User: What surface does this binder cover on the methionine sulfoxide reductase MsrA?

Target: MRHSVLDTPLQGPFPDDTRKAMFGLGCFWGAERKFWQTEGVFTTAVGYAAGHTSSPTYEEVCSGLTGHNEVVLVVYRPARVTYAELLEVFWESHDPTQGMRQGNDRGTQYRSGIYYFDDAQQQLATESLTRYQGALDDAGYDPITTKIIAAPPFYYAEDYHQQYLAKNPGGYCGLGGTGVSCPTGVTQSG

Starting binder: MVREFDTLEEALRFLRQLLERFRRVYGPDSPGYLERQRAFFNNGFYAERLDDGRWRVYYEYPQ

Co-folded model of the target and the binder:
Amino acid sequence: MRHSVLDTPLQGPFPDDTRKAMFGLGCFWGAERKFWQTEGVFTTAVGYAAGHTSSPTYEEVCSGLTGHNEVVLVVYRPARVTYAELLEVFWESHDPTQGMRQGNDRGTQYRSGIYYFDDAQQQLATESLTRYQGALDDAGYDPITTKIIAAPPFYYAEDYHQQYLAKNPGGYCGLGGTGVSCPTGVTQSG
Amino acid sequence: MVREFDTLEEALRFLRQLLERFRRVYGPDSPGYLERQRAFFNNGFYAERLDDGRWRVYYEYPQ
Repeated sequence: MRHSVLDTPLQGPFPDDTRKAMFGLGCFWGAERKFWQTEGVFTTAVGYAAGHTSSPTYEEVCSGLTGHNEVVLVVYRPARVTYAELLEVFWESHDPTQGMRQGNDRGTQYRSGIYYFDDAQQQLATESLTRYQGALDDAGYDPITTKIIAAPPFYYAEDYHQQYLAKNPGGYCGLGGTGVSCPTGVTQSG
Repeated sequence: MVREFDTLEEALRFLRQLLERFRRVYGPDSPGYLERQRAFFNNGFYAERLDDGRWRVYYEYPQ
């Protein structure tokens, strides 16, 4: 199966110069689009993770009975886009203070999550949460509810969910951020 | 409406019955079916695990 926008494989093995990232930030239709539109992303896929059943289906996940989150798998080239830059897309693309919902989408499958594949990702994710929490505090938002955990098994969602918003231009996903920019450290004082 | 179940498998079986009704009501080949299904779960279905290990499901019957 190939990515309908990027024309890359949806499943591995992936090229040696790529790395994986995984996020939950609400409806995975809109989440996938945010990442495939990011320069340096090789491929994306949507799926389910962080629940307690194997081989979940969309309907089972939507019920809340399985505990699975809707997640996006992002395969990227670090030479073209950094994990830190993917974290900026993550933080700015949803409201991470909403617990078991995202906007009008209510359910545990819409919770905010960062699922790291190595210690460097864990460190960067943790530092980014602290930084973004400070910016949200200044803007009057509630505490971040995002969970940062080691990446659990990823279960590919059904083919009709992959690149849903590209395949269905009239489709809807109300994913939107807080309007608060993620602070960067790119400018040194001096 | 509210139902309670002793096990996860019983709750999942009930879910499958509701989804069969949903498919009969809306037609799985209709335009916007997945969006309608998503709205059903957003607004018409909620499940929680009780302290004693049972499952409670709040739902709207598809009509």

Reply: It covers the target's stretch from Glu59 to Leu65, plus Trp29, Asp105, Tyr160 and Tyr164. All structures and binding outcomes here are predictions, with no measurements behind them. Mutated residues are always the binder's, and their contact partners the target's. Each variant is compared with the template, the best design so far.

User: Leu12, Ala47 and Trp55 all pack on Leu65. Which way does binding move with Leu12→Trp + Ala47→Tyr + Trp55→Leu?

Reply: Downward, in the prediction. Trp12 adds contacts with Glu60 and Thr66, and Tyr47 hydrogen-bonds to Gly64's backbone, but Leu55 only grazes Leu65 and the binder's Ala11 loses it. The fit around Leu65 probably suffers.

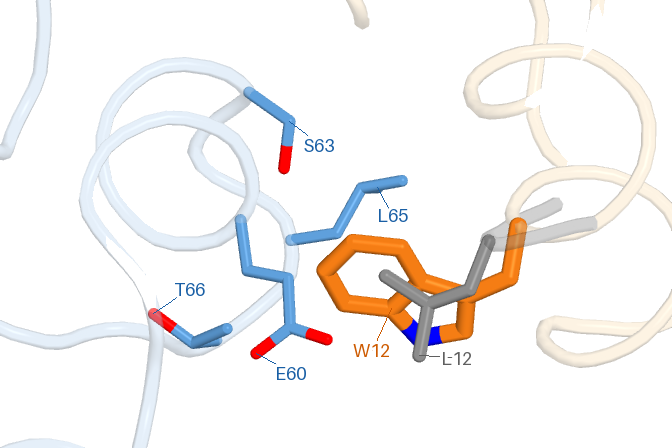
Leu12→Trp near Glu60, Leu65 and Thr66, with the old side chain gray, the new orange and target residues blue. Throughout, dashed lines are the polar contacts of just the one model drawn; the text counts only contacts that most of the models share.

User: Leu12 touches Leu65, Gln37 hydrogen-bonds to Glu59, and Phe45 rests on Ser63. Is Leu12→Pro + Gln37→Lys + Phe45→Lys a poorer binder?

Reply: Yes, far poorer as modelled, with no reliable placement. Proline may disrupt the first helix.

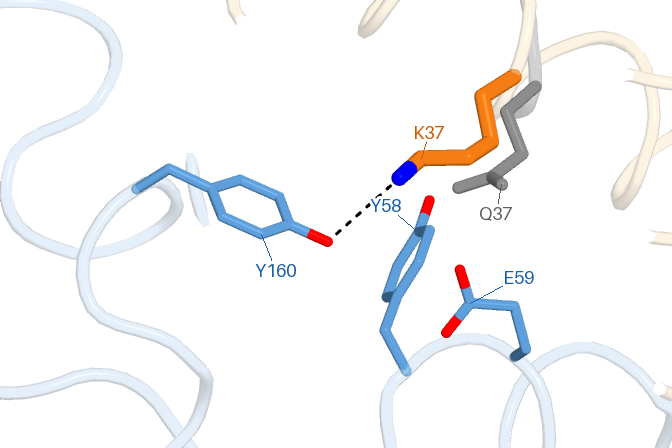
Gln37→Lys near Tyr58, Glu59 and Tyr160.

User: Leu12 and Ala47 meet Leu65, Gln37 bonds to Glu59, and Asn42 to Asp105. What's the effect of Leu12→Ala + Gln37→Val + Asn42→Asp + Ala47→Gly?

Reply: Negative, and strongly so in the prediction. The binder's position is uncertain, but lost packing and repulsion between Asp42 and Asp105 are plausible causes.

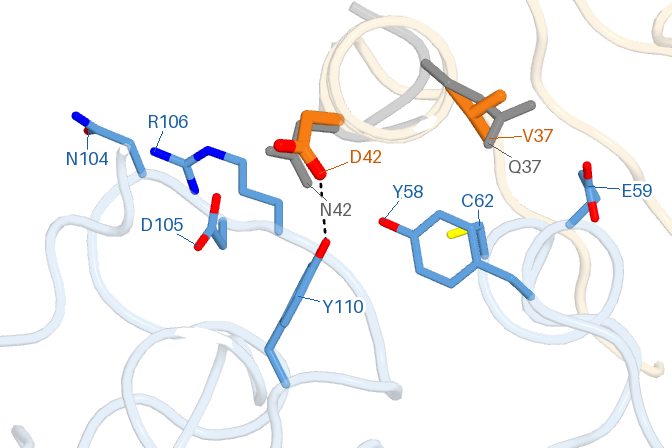
Asn42→Asp and Gln37→Val near Glu59 and Asp105.

User: Leu19 contacts Glu59, Glu35 bonds to Tyr164, Phe45 meets Ser63, and Ala47 meets Leu65. True or false: Leu19→Tyr + Glu35→His + Phe45→Trp + Ala47→Pro weakens binding.

Reply: True; predicted binding falls sharply, leaving no dependable arrangement. Proline might distort the strand carrying position 47.

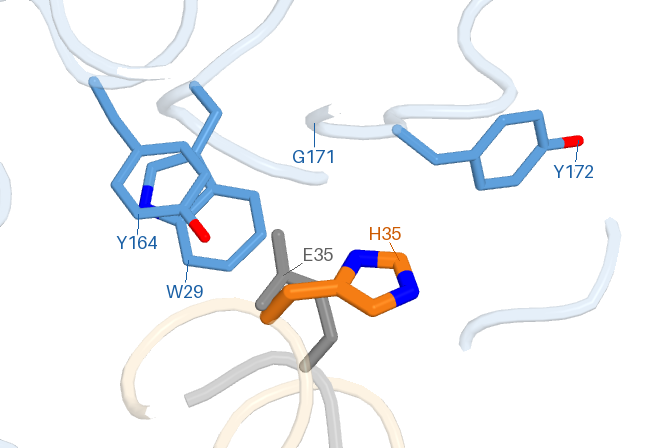
Glu35→His near Trp29, Tyr164 and Tyr172.

User: Arg16 forms a salt bridge with Glu60, Leu34 packs on Trp29, Tyr160 and Tyr164, and Asn42 bonds to Asp105. Does Arg16→Lys + Leu34→Arg + Asn42→His leave affinity intact?

Reply: No, predicted affinity drops. Lys16 finds no lasting partner, Arg34 loses Trp29, and His42 bonds to Tyr110 instead. Losing both the salt bridge and some packing may explain it.

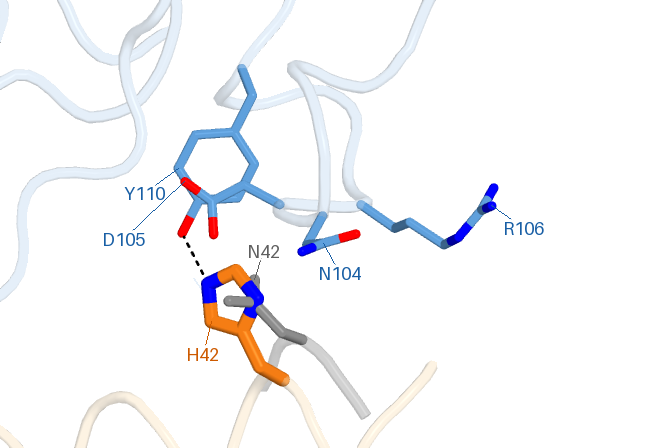
Asn42→His near Asp105 and Tyr110.

User: Ala11 and Leu12 touch Leu65, and Leu15 touches Ser63. Where does Ala11→Leu + Leu12→Phe + Leu15→His take binding?

Reply: Far downward, by prediction, with no trustworthy complex. Larger side chains may crowd this helix face.

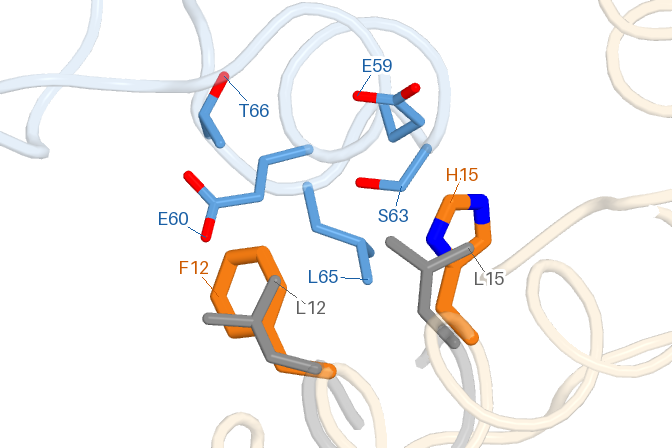
Leu12→Phe and Leu15→His near Glu60, Ser63 and Leu65.

User: Leu19 meets Glu59, Leu34 the aromatic cluster, Glu35 Tyr164, and Ala47 Leu65. Is Leu19→Arg + Leu34→Thr + Glu35→Leu + Ala47→Tyr a poorer binder?

Reply: Yes, much poorer as computed, and it cannot be placed reliably. Leucine cannot make Glu35's hydrogen bond, and threonine offers less nonpolar surface; either could contribute.

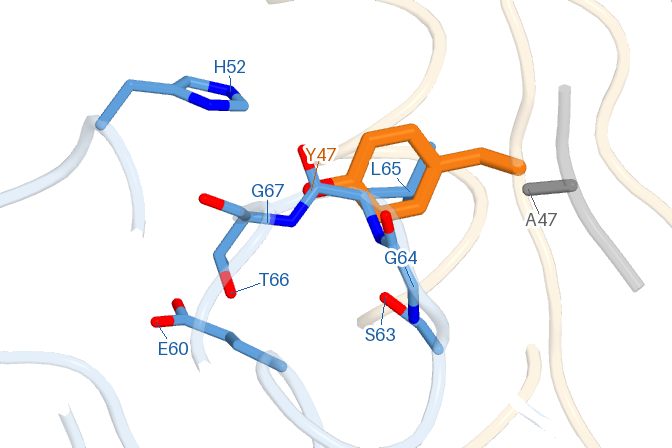
Ala47→Tyr, overlaid on the template's pose, near Ser63, Gly64 and Leu65.

User: Ala11 and Ala47 contact Leu65, while Leu34 sits against Trp29, Tyr160 and Tyr164. What's the effect of Ala11→Gln + Leu34→Phe + Ala47→Glu?

Reply: Strongly negative in the model, with no settled position. Long polar side chains may suit the greasy Leu65 poorly.

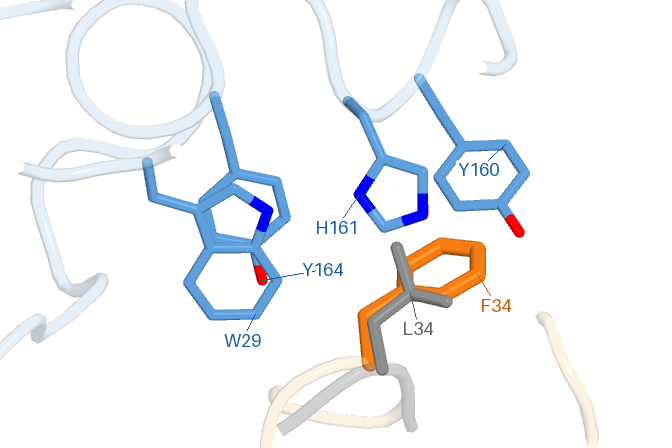
Leu34→Phe near Trp29, Tyr160 and Tyr164.

User: Leu19 packs on Glu59, Ala47 and Trp55 on Leu65, and Tyr26 has no regular partner. True or false: Leu19→Val + Tyr26→His + Ala47→Ser + Trp55→Tyr weakens binding.

Reply: False; it is predicted to bind far better and becomes the template. Val19, Ser47 and Tyr55 keep those contacts, His26 makes none, and Ser47 adds a hydrogen bond to Ser63's backbone. The slimmer residues at 19 and 55 may fit more comfortably, though no mutation is isolated.

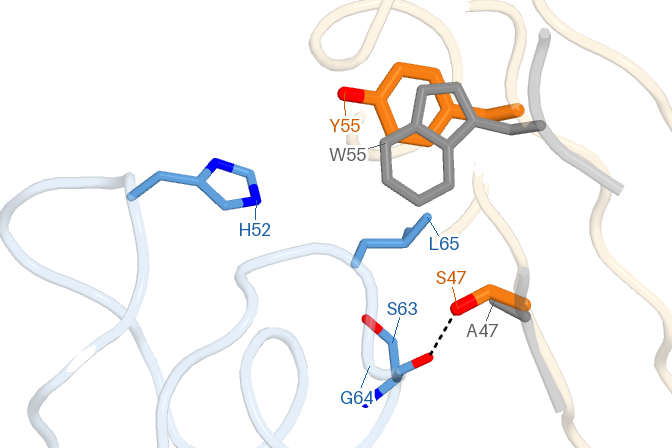
Ala47→Ser and Trp55→Tyr near Ser63 and Leu65.

User: Val19 touches Glu59, Asn42 bonds to Asp105 and Tyr110, Phe45 meets Ser63, and Val57 grazes Leu65. Does affinity survive Val19→Tyr + Asn42→Tyr + Phe45→Leu + Val57→Leu?

Reply: No, predicted affinity drops steeply. Tyr42 packs on Cys62 and Tyr110 without either hydrogen bond, and the binder's Leu34 loses Trp29. The added bulk may shift the interface.

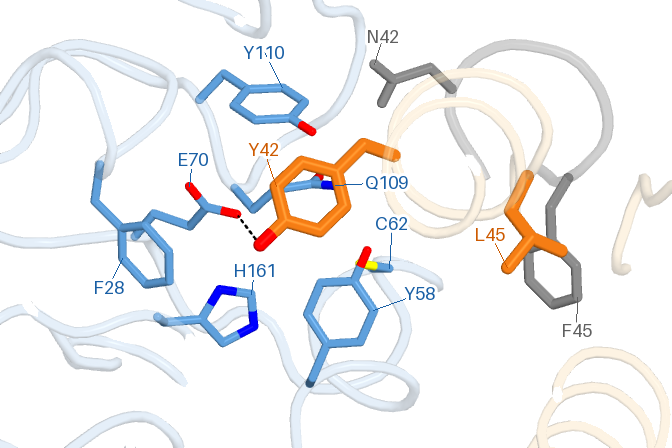
Asn42→Tyr and Phe45→Leu near Tyr58, Cys62 and Tyr110.

User: Glu9 has no steady contact, Leu15 touches Glu60 and Ser63, and Gln37 bonds to Glu59. Which way does binding go with Glu9→Ala + Leu15→Val + Gln37→Leu?

Reply: Upward, as predicted, making this the template. Val15 keeps Ser63, Leu37 packs on Tyr58 and Glu59, and the binder's Asn42 trades Tyr110 for Arg106's backbone. Covering Tyr58's ring may repay the lost Glu59 bond.

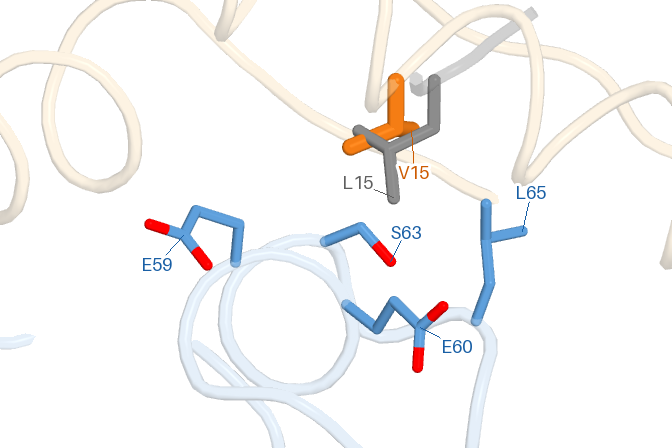
Leu15→Val near Glu60 and Ser63.

User: Phe40, Gly44 and Tyr46 lack steady partners; Ser47 bonds to Ser63 and touches Leu65. Is Phe40→Tyr + Gly44→Asn + Tyr46→Ser + Ser47→Ala a poorer binder?

Reply: No, it is about equivalent in the prediction, so the template stays. Ala47 keeps Leu65 without the hydrogen bond, suggesting that small size matters more than the hydroxyl.

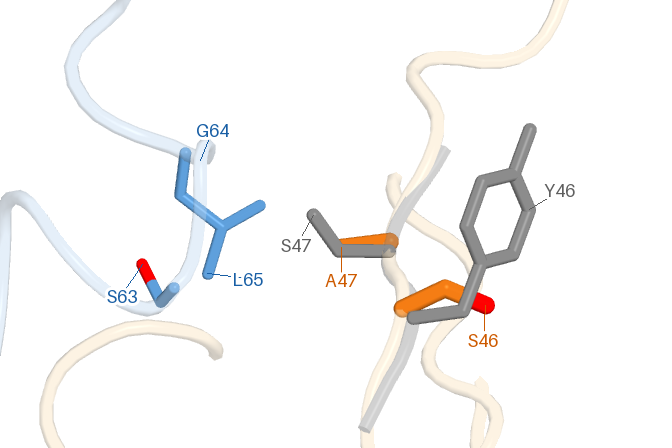
Ser47→Ala and Tyr46→Ser near Ser63 and Leu65.

User: Glu35 bonds to Tyr164 and Tyr172, Leu37 covers Tyr58 and Glu59, Arg38 forms a salt bridge with Asp105, and Asn42 bonds to Asp105 and Arg106. What's the effect of Glu35→Arg + Leu37→Gln + Arg38→Gln + Asn42→His?

Reply: Heavily negative, as computed. Gln37 bonds to Glu59 and Tyr160, and His42 keeps Asp105, but Arg35 disengages, the salt bridge disappears, and the binder's Leu34 loses most of its partners. The second helix probably loses its anchoring.

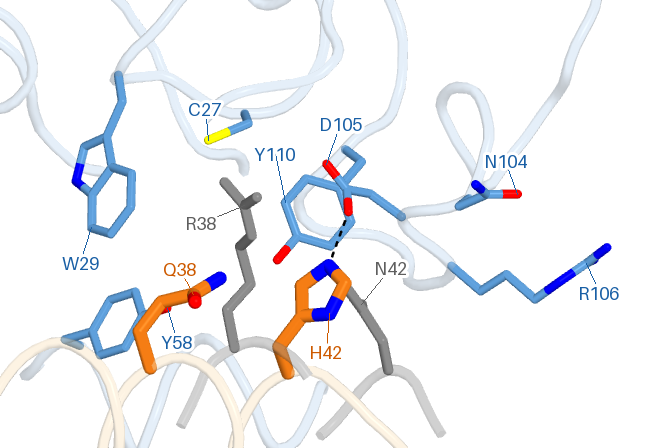
Arg38→Gln and Asn42→His near Trp29, Asp105 and Arg106.

User: Phe45 rests on Ser63, Ser47 bonds to its backbone, and Tyr55 packs on Leu65. True or false: Phe45→Thr + Ser47→Tyr + Tyr55→Leu weakens binding.

Reply: True; modelled binding is far weaker. Tyr47 packs on Gly64 and Leu65, while Thr45 and Leu55 scarcely reach their partners. Rings at 45 and 55 seem to supply the needed reach.

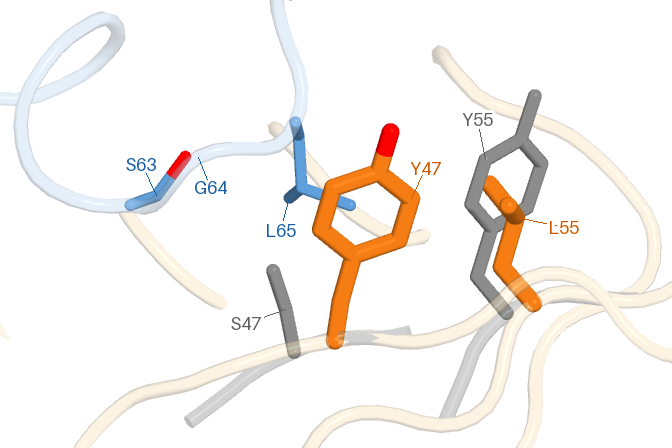
Ser47→Tyr and Tyr55→Leu near Ser63, Gly64 and Leu65.

User: Arg16 pairs with Glu60, Leu37 covers Tyr58 and Glu59, and Ser47 meets Ser63 and Leu65. Does Arg16→His + Leu37→His + Ser47→Gly leave affinity intact?

Reply: Yes, predicted affinity is about the same, and the template stays. His16 hydrogen-bonds to Glu60, His37 keeps its packing and bonds to Glu59, and Gly47 bonds backbone to backbone with Ser63. These may offset the lost salt bridge and thinner packing on Leu65.

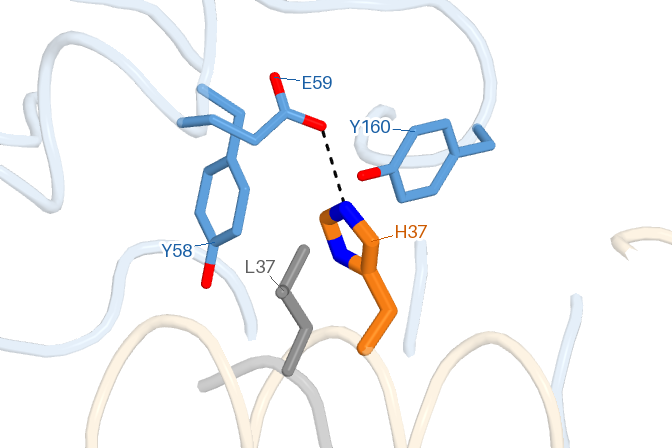
Leu37→His near Tyr58 and Glu59.

User: Which design comes out best?

Reply: The one carrying Glu9→Ala + Leu15→Val + Leu19→Val + Tyr26→His + Gln37→Leu + Ala47→Ser + Trp55→Tyr, predicted to bind far better than the start.

Final binder: MVREFDTLAEALRFVRQLVERFRRVHGPDSPGYLERLRAFFNNGFYSERLDDGRYRVYYEYPQ

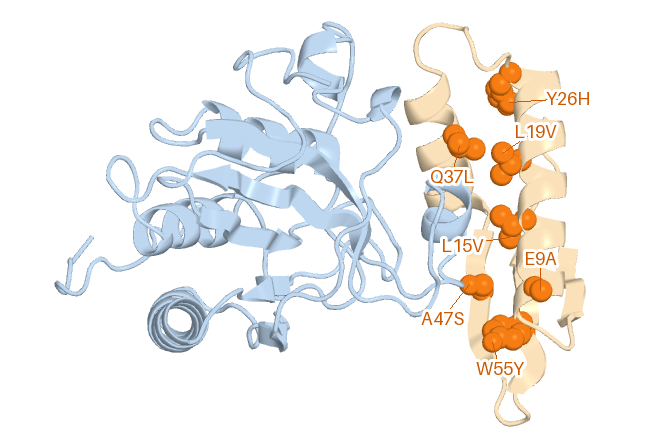
The whole final complex, target pale blue and binder pale orange, with changed side chains as orange spheres.

User: What does this target want from a binder?

Reply: The predictions favor surrounding the target's Leu65 with the binder's Leu8, Ala11, Leu12, a small residue at 47 and a ring at 55. Phe41 and Phe45 cover Ser63, compact valines suit 15 and 19, and position 16 offers Glu60 a hydrogen-bond donor. On the second helix, Leu34 packs against the aromatic cluster and leucine or histidine at 37 against Tyr58, while Glu35 bonds to Tyr164, and Arg38 and Asn42 hold Asp105.

They disfavor prolines in these helices and strands, bulk at 11, 12, 19 or 47, and dismantling the polar contacts at 35, 38 and 42. Since mutations always come in groups, each single-position preference remains an inference.